# Designing a minibinder against a pentapeptide repeat protein

Our target is a pentapeptide repeat-containing protein from Zarconia navalis.

Target sequence: MDSKIDGRMNVEQLKKDYDRGRRDFCCLDLGGTNLSGFTLDEVDFTGTNLSDADLSRVSLFGANLSHVDLSGANLRGANLERTNLEGACLHRSRLDLANLCHANLTGTDLKTATLKGAQIFAANLEDAADLWGAVLPDGTTVTTHARSA

Starting binder: MTRAERIRILLVKSFTGLSPEKSEEFLELLDEILENADPDDEESLREYAEELYEEVLPDAPHSREEVIEDLIKKIKKIKKQ

Computed backbone of the complex, before any changes:
């Protein structure tokens, strides 16, 4: 089909490309797409728009997600182990039950994200750019008085 | 909240499934380590981290060595401030 004309990649083409060995998916527009349950290990999504996407139970093990827009995305139960999320936007995202072990979260925007039950062992969540309003793995909510006065 | 305090709090929360009592024990032991440990003495840091693991974390789902290495890394990060 003529997916090249619109500049968006549809889900069927993405899966076909991945199965054929493609890993470079940088700077694409995949906003709002349903990728639930896909295996996309080791992909390079640098700079890709995945806002409001359904990525529930996706496997992104070892993926490069630097500067990705994941705002509002559903990542419930996703495997994000060993991902690079440097500078990613995860504002309002749902990461409940996700595996973030060993993830690089430097500079990540996690404002109002939910991480209840998420595994954050060996992740550097402390280096996130913003955790205001986030629900942590134990269910407590991050609040701050100094940031918004 | 200082960056050191943020690291301290997030470290204990990275171990899901700890009872409130175990979490409090973790923080008490961690604070003793932070007062007494020399961040440049790797062998001493490992001994502290091993003690913390054995007292509070032996049922964690991660390997003993992975936990001990993460504890050492985070303690050093706190002490660098």

All structures and binding effects here are computed predictions that only experiments could confirm.

## 1. H62D + K77H

We begin with binder loop residue His62, which rests against the target's Phe121, and Lys77 in helix 4, which forms salt bridges with the target's Glu126 and Asp127.

This candidate is expected to be a much weaker binder than the starting design. No reliable pose emerges, but aspartate probably suits an aromatic neighbour poorly, and mostly neutral histidine would forfeit the charge pairing.

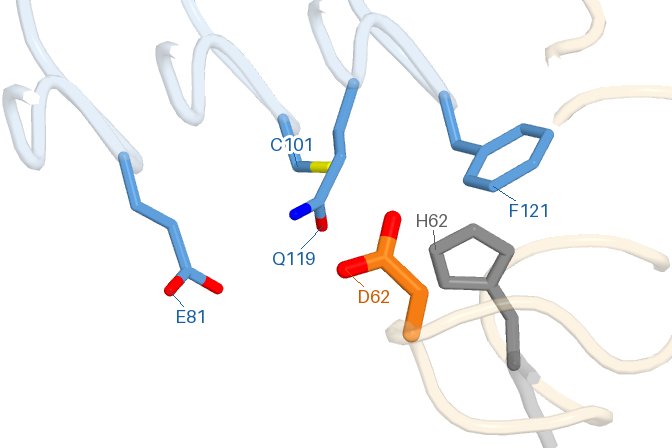
H62D beside target Glu81, Cys101, Gln119 and Phe121, with the old side chain gray, the new one orange and target residues blue. Dashes in these pictures mark polar contacts in a single prediction; only those that persist from model to model count as bonds in the text.

## 2. V67M + D70W

In the binder's helix 4, Val67 and Asp70 both touch target Phe121, and Asp70 also meets Ala122.

These replacements are expected to reduce affinity. The binder's placement is uncertain, though larger side chains may crowd the ring.

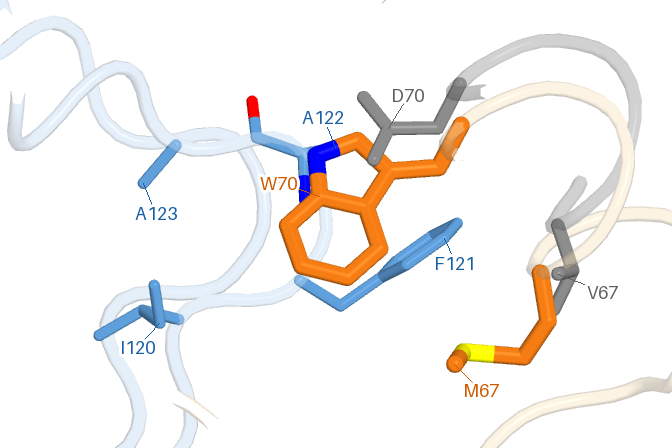
V67M and D70W near target Ile120, Phe121, Ala122 and Ala123.

## 3. F15Y + D70S

Binder loop residue Phe15 also leans on target Phe121, and here it changes along with Asp70.

We expect a weaker binder. Without a dependable pose, we can only guess that serine loses packing or that tyrosine's hydroxyl fits badly.

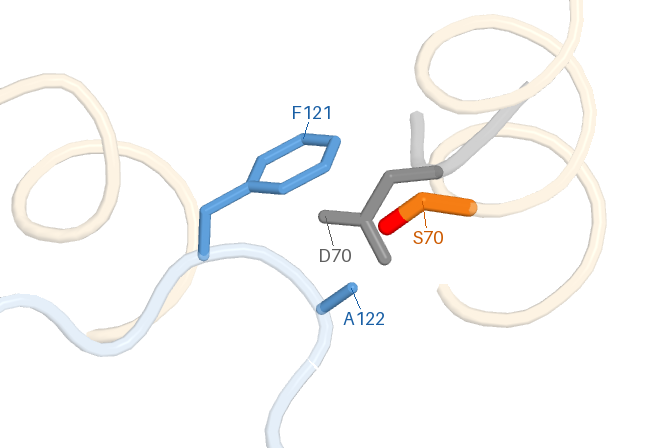
D70S beside target Phe121 and Ala122.

## 4. F15Y + E66L

Now the same tyrosine accompanies a replacement of binder Glu66, another helix 4 neighbour of target Phe121.

The pair is expected to reduce affinity, and the geometry remains unresolved. Suspicion falls on the recurring F15Y, but we never see it alone.

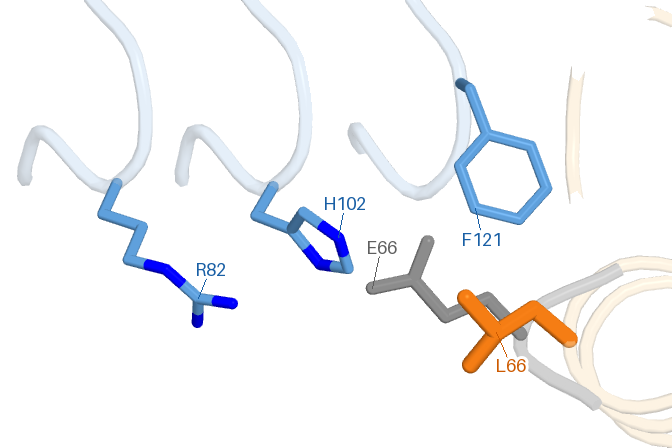
E66L among target Arg82, His102 and Phe121.

## 5. H62T + K74I

We return to binder His62, beside target Phe121, and add Lys74 in helix 4, which hydrogen-bonds to the target's Ala123 backbone and lies against Glu126.

A much weaker binder is expected, so we keep the starting design. There is no trustworthy pose, but isoleucine's side chain cannot donate that hydrogen bond, and threonine may cover less of the ring.

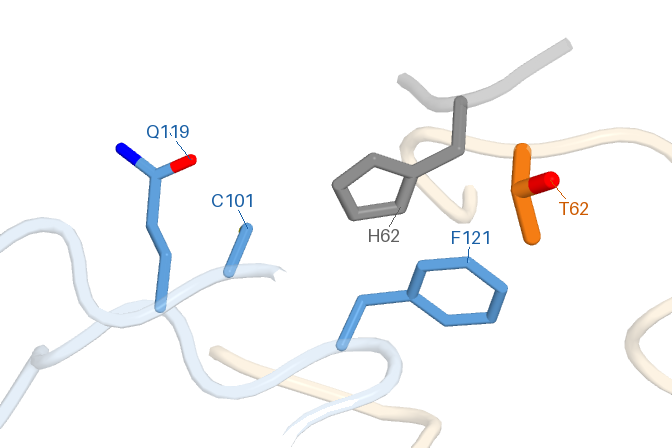
H62T near target Cys101, Gln119 and Phe121.

## 6. R6L + H62Y

In binder helix 1, Arg6 lies against target Glu126 and hydrogen-bonds to the backbones of Glu126 and Ala128. It changes together with His62, the loop contact to target Phe121.

This candidate is expected to be a much stronger binder and becomes the best design so far. Leu6 nestles against target Glu126 and Ala146, while Tyr62 meets Phe121. The binder's N-terminus also engages: Met1 and Arg3 form backbone hydrogen bonds with target Arg147, and Thr2 touches target Ala149. Perhaps leucine lets that stretch settle closer and tyrosine covers the ring better, but we cannot divide the credit.

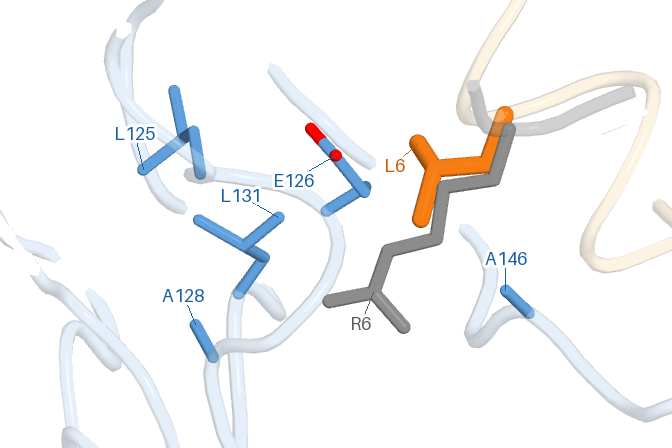
R6L among target Leu125, Glu126, Ala128, Leu131 and Ala146.

## 7. T16D + K74E

Binder loop residue Thr16 only grazes target Ala118, whereas binder Lys74 bonds to the target's Ala123 backbone and touches Glu126.

The replacements are expected to reduce affinity sharply. Asp16 stays peripheral, but Glu74 loses the hydrogen bond and brings a negative charge close to target Glu126, making repulsion a likely cause. Some N-terminal contacts disappear too.

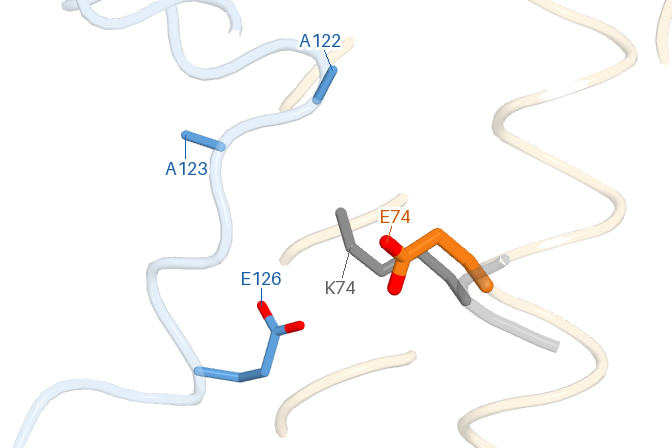
K74E beside target Ala122, Ala123 and Glu126.

## 8. R3K + K13L

Both positions lie in binder helix 1. Arg3 pairs with target Asp127 and bonds to the Arg147 backbone. Lys13 touches target Leu136 and Asp138, forming a salt bridge with the latter.

Together they are expected to enhance affinity, and we carry both forward. Lys3 keeps arginine's interactions and adds packing against target Glu126. Leu13 gives up the salt bridge but keeps both neighbours. Elsewhere, binder Met1, Leu10 and Ser14 gain contacts with target Thr144, Ile120 and Phe121, respectively. Closer packing may outweigh the lost charge pair, though either replacement could be responsible.

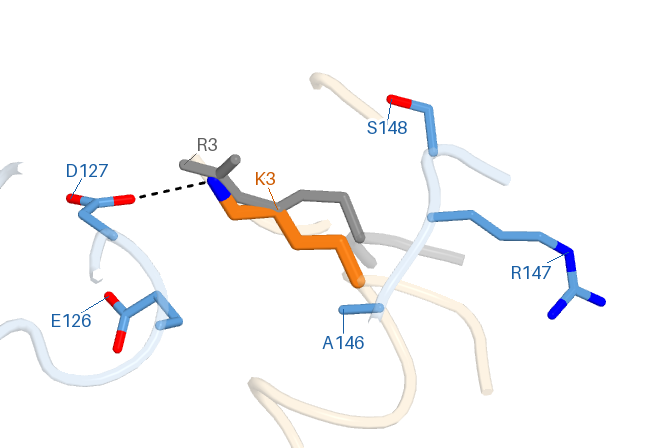
R3K among target Glu126, Asp127, Ala146, Arg147 and Ser148.

## 9. L6E + V67A

In the best design so far, Leu6 sits against target Glu126, and Val67 against target Phe121.

Here we expect a much weaker binder. Ala67 still reaches the ring, but Glu6 hardly meets target Glu126 and Leu131, and binder Met1 and Thr2 lose their contacts. A carboxylate is probably unwelcome between acidic and hydrophobic neighbours.

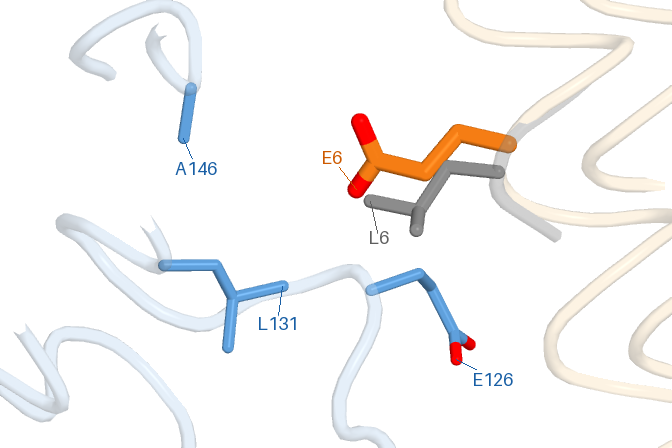
L6E near target Glu126, Leu131 and Ala146.

## 10. F15I + Y62F

Next come the binder's loop aromatics, Phe15 and Tyr62, both touching target Phe121.

This candidate is expected to be a weaker binder. Both new residues still touch the ring, so the contacts do not explain the result. Either the aromatic ring at 15 or the hydroxyl at 62 might matter.

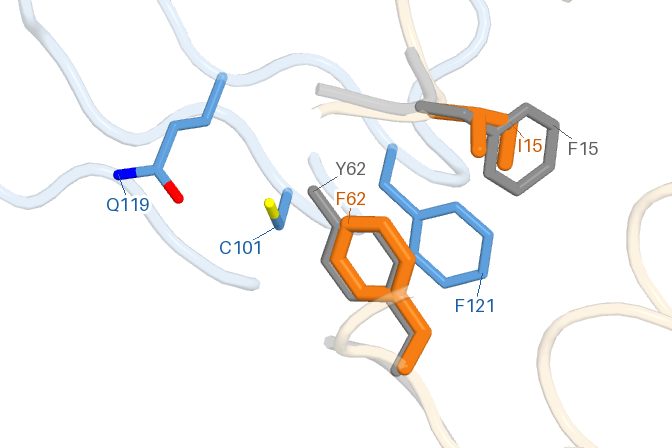
F15I and Y62F beside target Cys101, Gln119 and Phe121.

## 11. L6R + L13Y

Binder Leu6, next to target Glu126, returns to arginine, while Leu13, against target Leu136 and Asp138, becomes tyrosine.

The combination is expected to reduce affinity greatly. Arg6 recovers its hydrogen bonds to the target backbone, and Tyr13 bonds to target Asp138. However, Tyr13 trades target Leu136 for Pro137, and binder Met1 loses its bond to target Thr144. Added hydrogen bonds apparently fail to compensate for the leucines' fit.

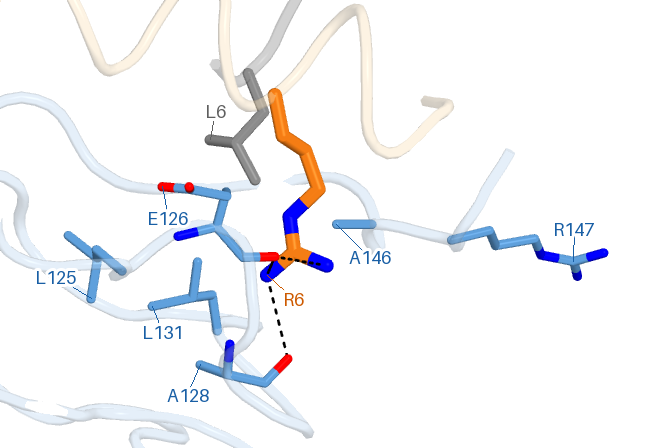
L6R among target Leu125, Glu126, Ala128, Leu131, Ala146 and Arg147.

## 12. L13H + F15I

This time we replace binder Leu13, on target Leu136 and Asp138, together with Phe15, on target Phe121.

The result is expected to be a far weaker binder. His13 bonds to the target's Ala118 backbone and touches Ile120, Pro137 and Asp138, but leaves Leu136. Binder Ile15 makes no lasting contact. Lost hydrophobic packing at either site is a plausible cause.

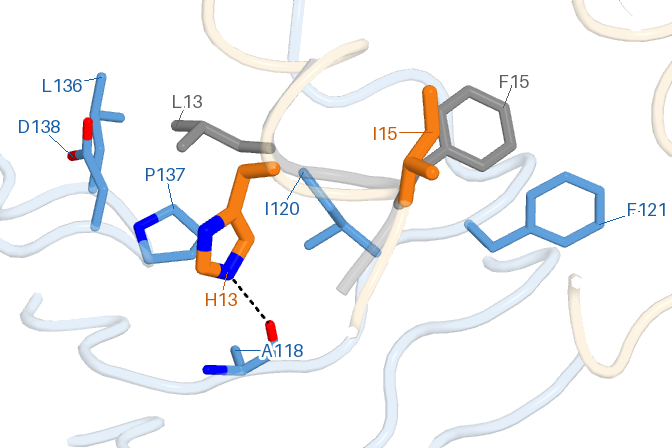
L13H and F15I among target Ala118, Ile120, Phe121, Leu136, Pro137 and Asp138.

## 13. L13F + K77R

Binder Leu13, beside target Leu136, stays hydrophobic here. Binder Lys77, which lies along target Glu126 and pairs with it and Asp127, stays positive.

These replacements are expected to reduce affinity substantially. Phe13 keeps leucine's neighbours and adds target Pro137, and Arg77 keeps the salt bridges. Yet target Glu126 loses packing from binder positions 3 and 77, and Met1's bond to target Thr144 goes. Bulkier side chains may be shifting the fit.

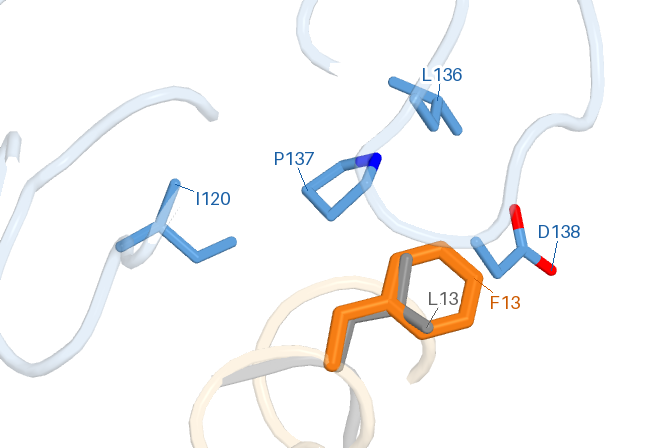
L13F near target Ile120, Leu136, Pro137 and Asp138.

## 14. I7E + Q81R

Ile7 in binder helix 1 rests on target Glu126, while the binder's terminal Gln81 just brushes target Ser148 and Ala149.

We expect a far weaker binder. Arg81 finds no stable partner. Glu7 remains against Glu126, but binder Lys3 and Leu6 lose their packing there, and Lys3 loses its salt bridge to target Asp127. The added acid probably disrupts this negatively charged patch.

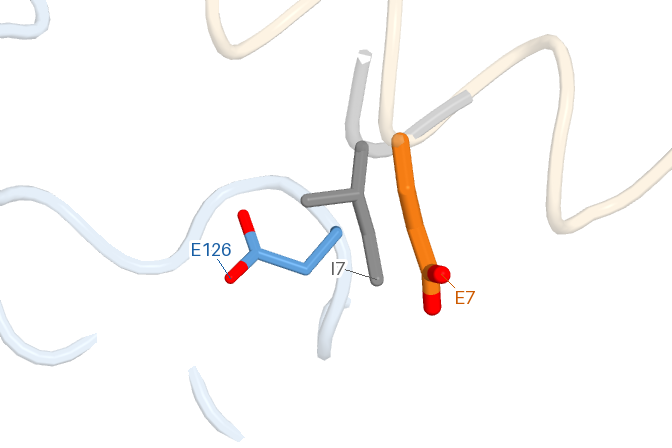
I7E beside target Glu126.

## 15. L13K + Y62L

Binder Leu13, touching target Leu136 and Asp138, reverts to lysine, and Tyr62, on target Phe121, becomes leucine.

This pair is expected to reduce affinity markedly. Leu62 still meets the ring, but Lys13 touches only Asp138, without its original salt bridge. Binder Met1 and Lys74 also lose contacts. The cost may come from leaving target Leu136, giving up aromatic packing, or both.

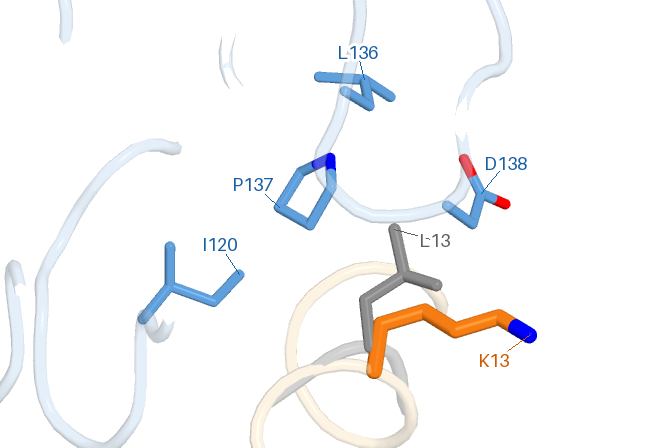
L13K near target Ile120, Leu136, Pro137 and Asp138.

## 16. Y62D + Q81M

Here we replace binder Tyr62, against target Phe121, and Gln81, loosely beside target Ser148 and Ala149.

The candidate is expected to be a much weaker binder. Met81 makes no persistent contact, and Asp62 stays against Phe121. As in the first candidate, a small charged side chain seems a poor partner for that ring.

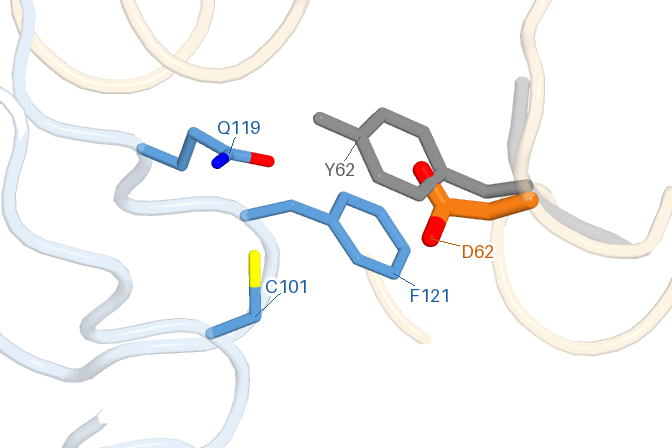
Y62D beside target Cys101, Gln119 and Phe121.

## What this target wants from a binder

The best design overall is candidate 8, carrying R3K + R6L + K13L + H62Y. It is expected to be a much stronger binder than the starting design.

Final sequence: MTKAELIRILLVLSFTGLSPEKSEEFLELLDEILENADPDDEESLREYAEELYEEVLPDAPYSREEVIEDLIKKIKKIKKQ

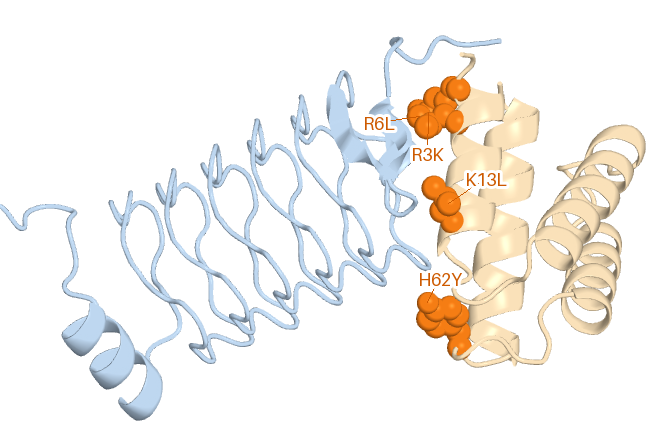
The final complex, with the target pale blue, the binder pale orange and the replaced side chains as orange spheres.

Because replacements come in pairs, our lessons about single positions are inferences. The predictions favor surrounding target Phe121 with binder Ser14, Phe15, Tyr62, Glu66, Val67 and Asp70, with aromatic rings at 15 and 62. Along binder helix 1, they favor aliphatic side chains: Leu6 and Ile7 against target Glu126, and Leu10 and Leu13 against target Leu136.

They also favor binder lysines at 3, 74 and 77 around the target's acidic Glu126 and Asp127, with Lys74 bonding to the Ala123 backbone, and an N-terminus that pairs with the backbone of target Arg147.

They argue against acids at binder positions 6, 7, 62 and 74, and against rings or lysine at 13, even when a replacement offers a new hydrogen bond.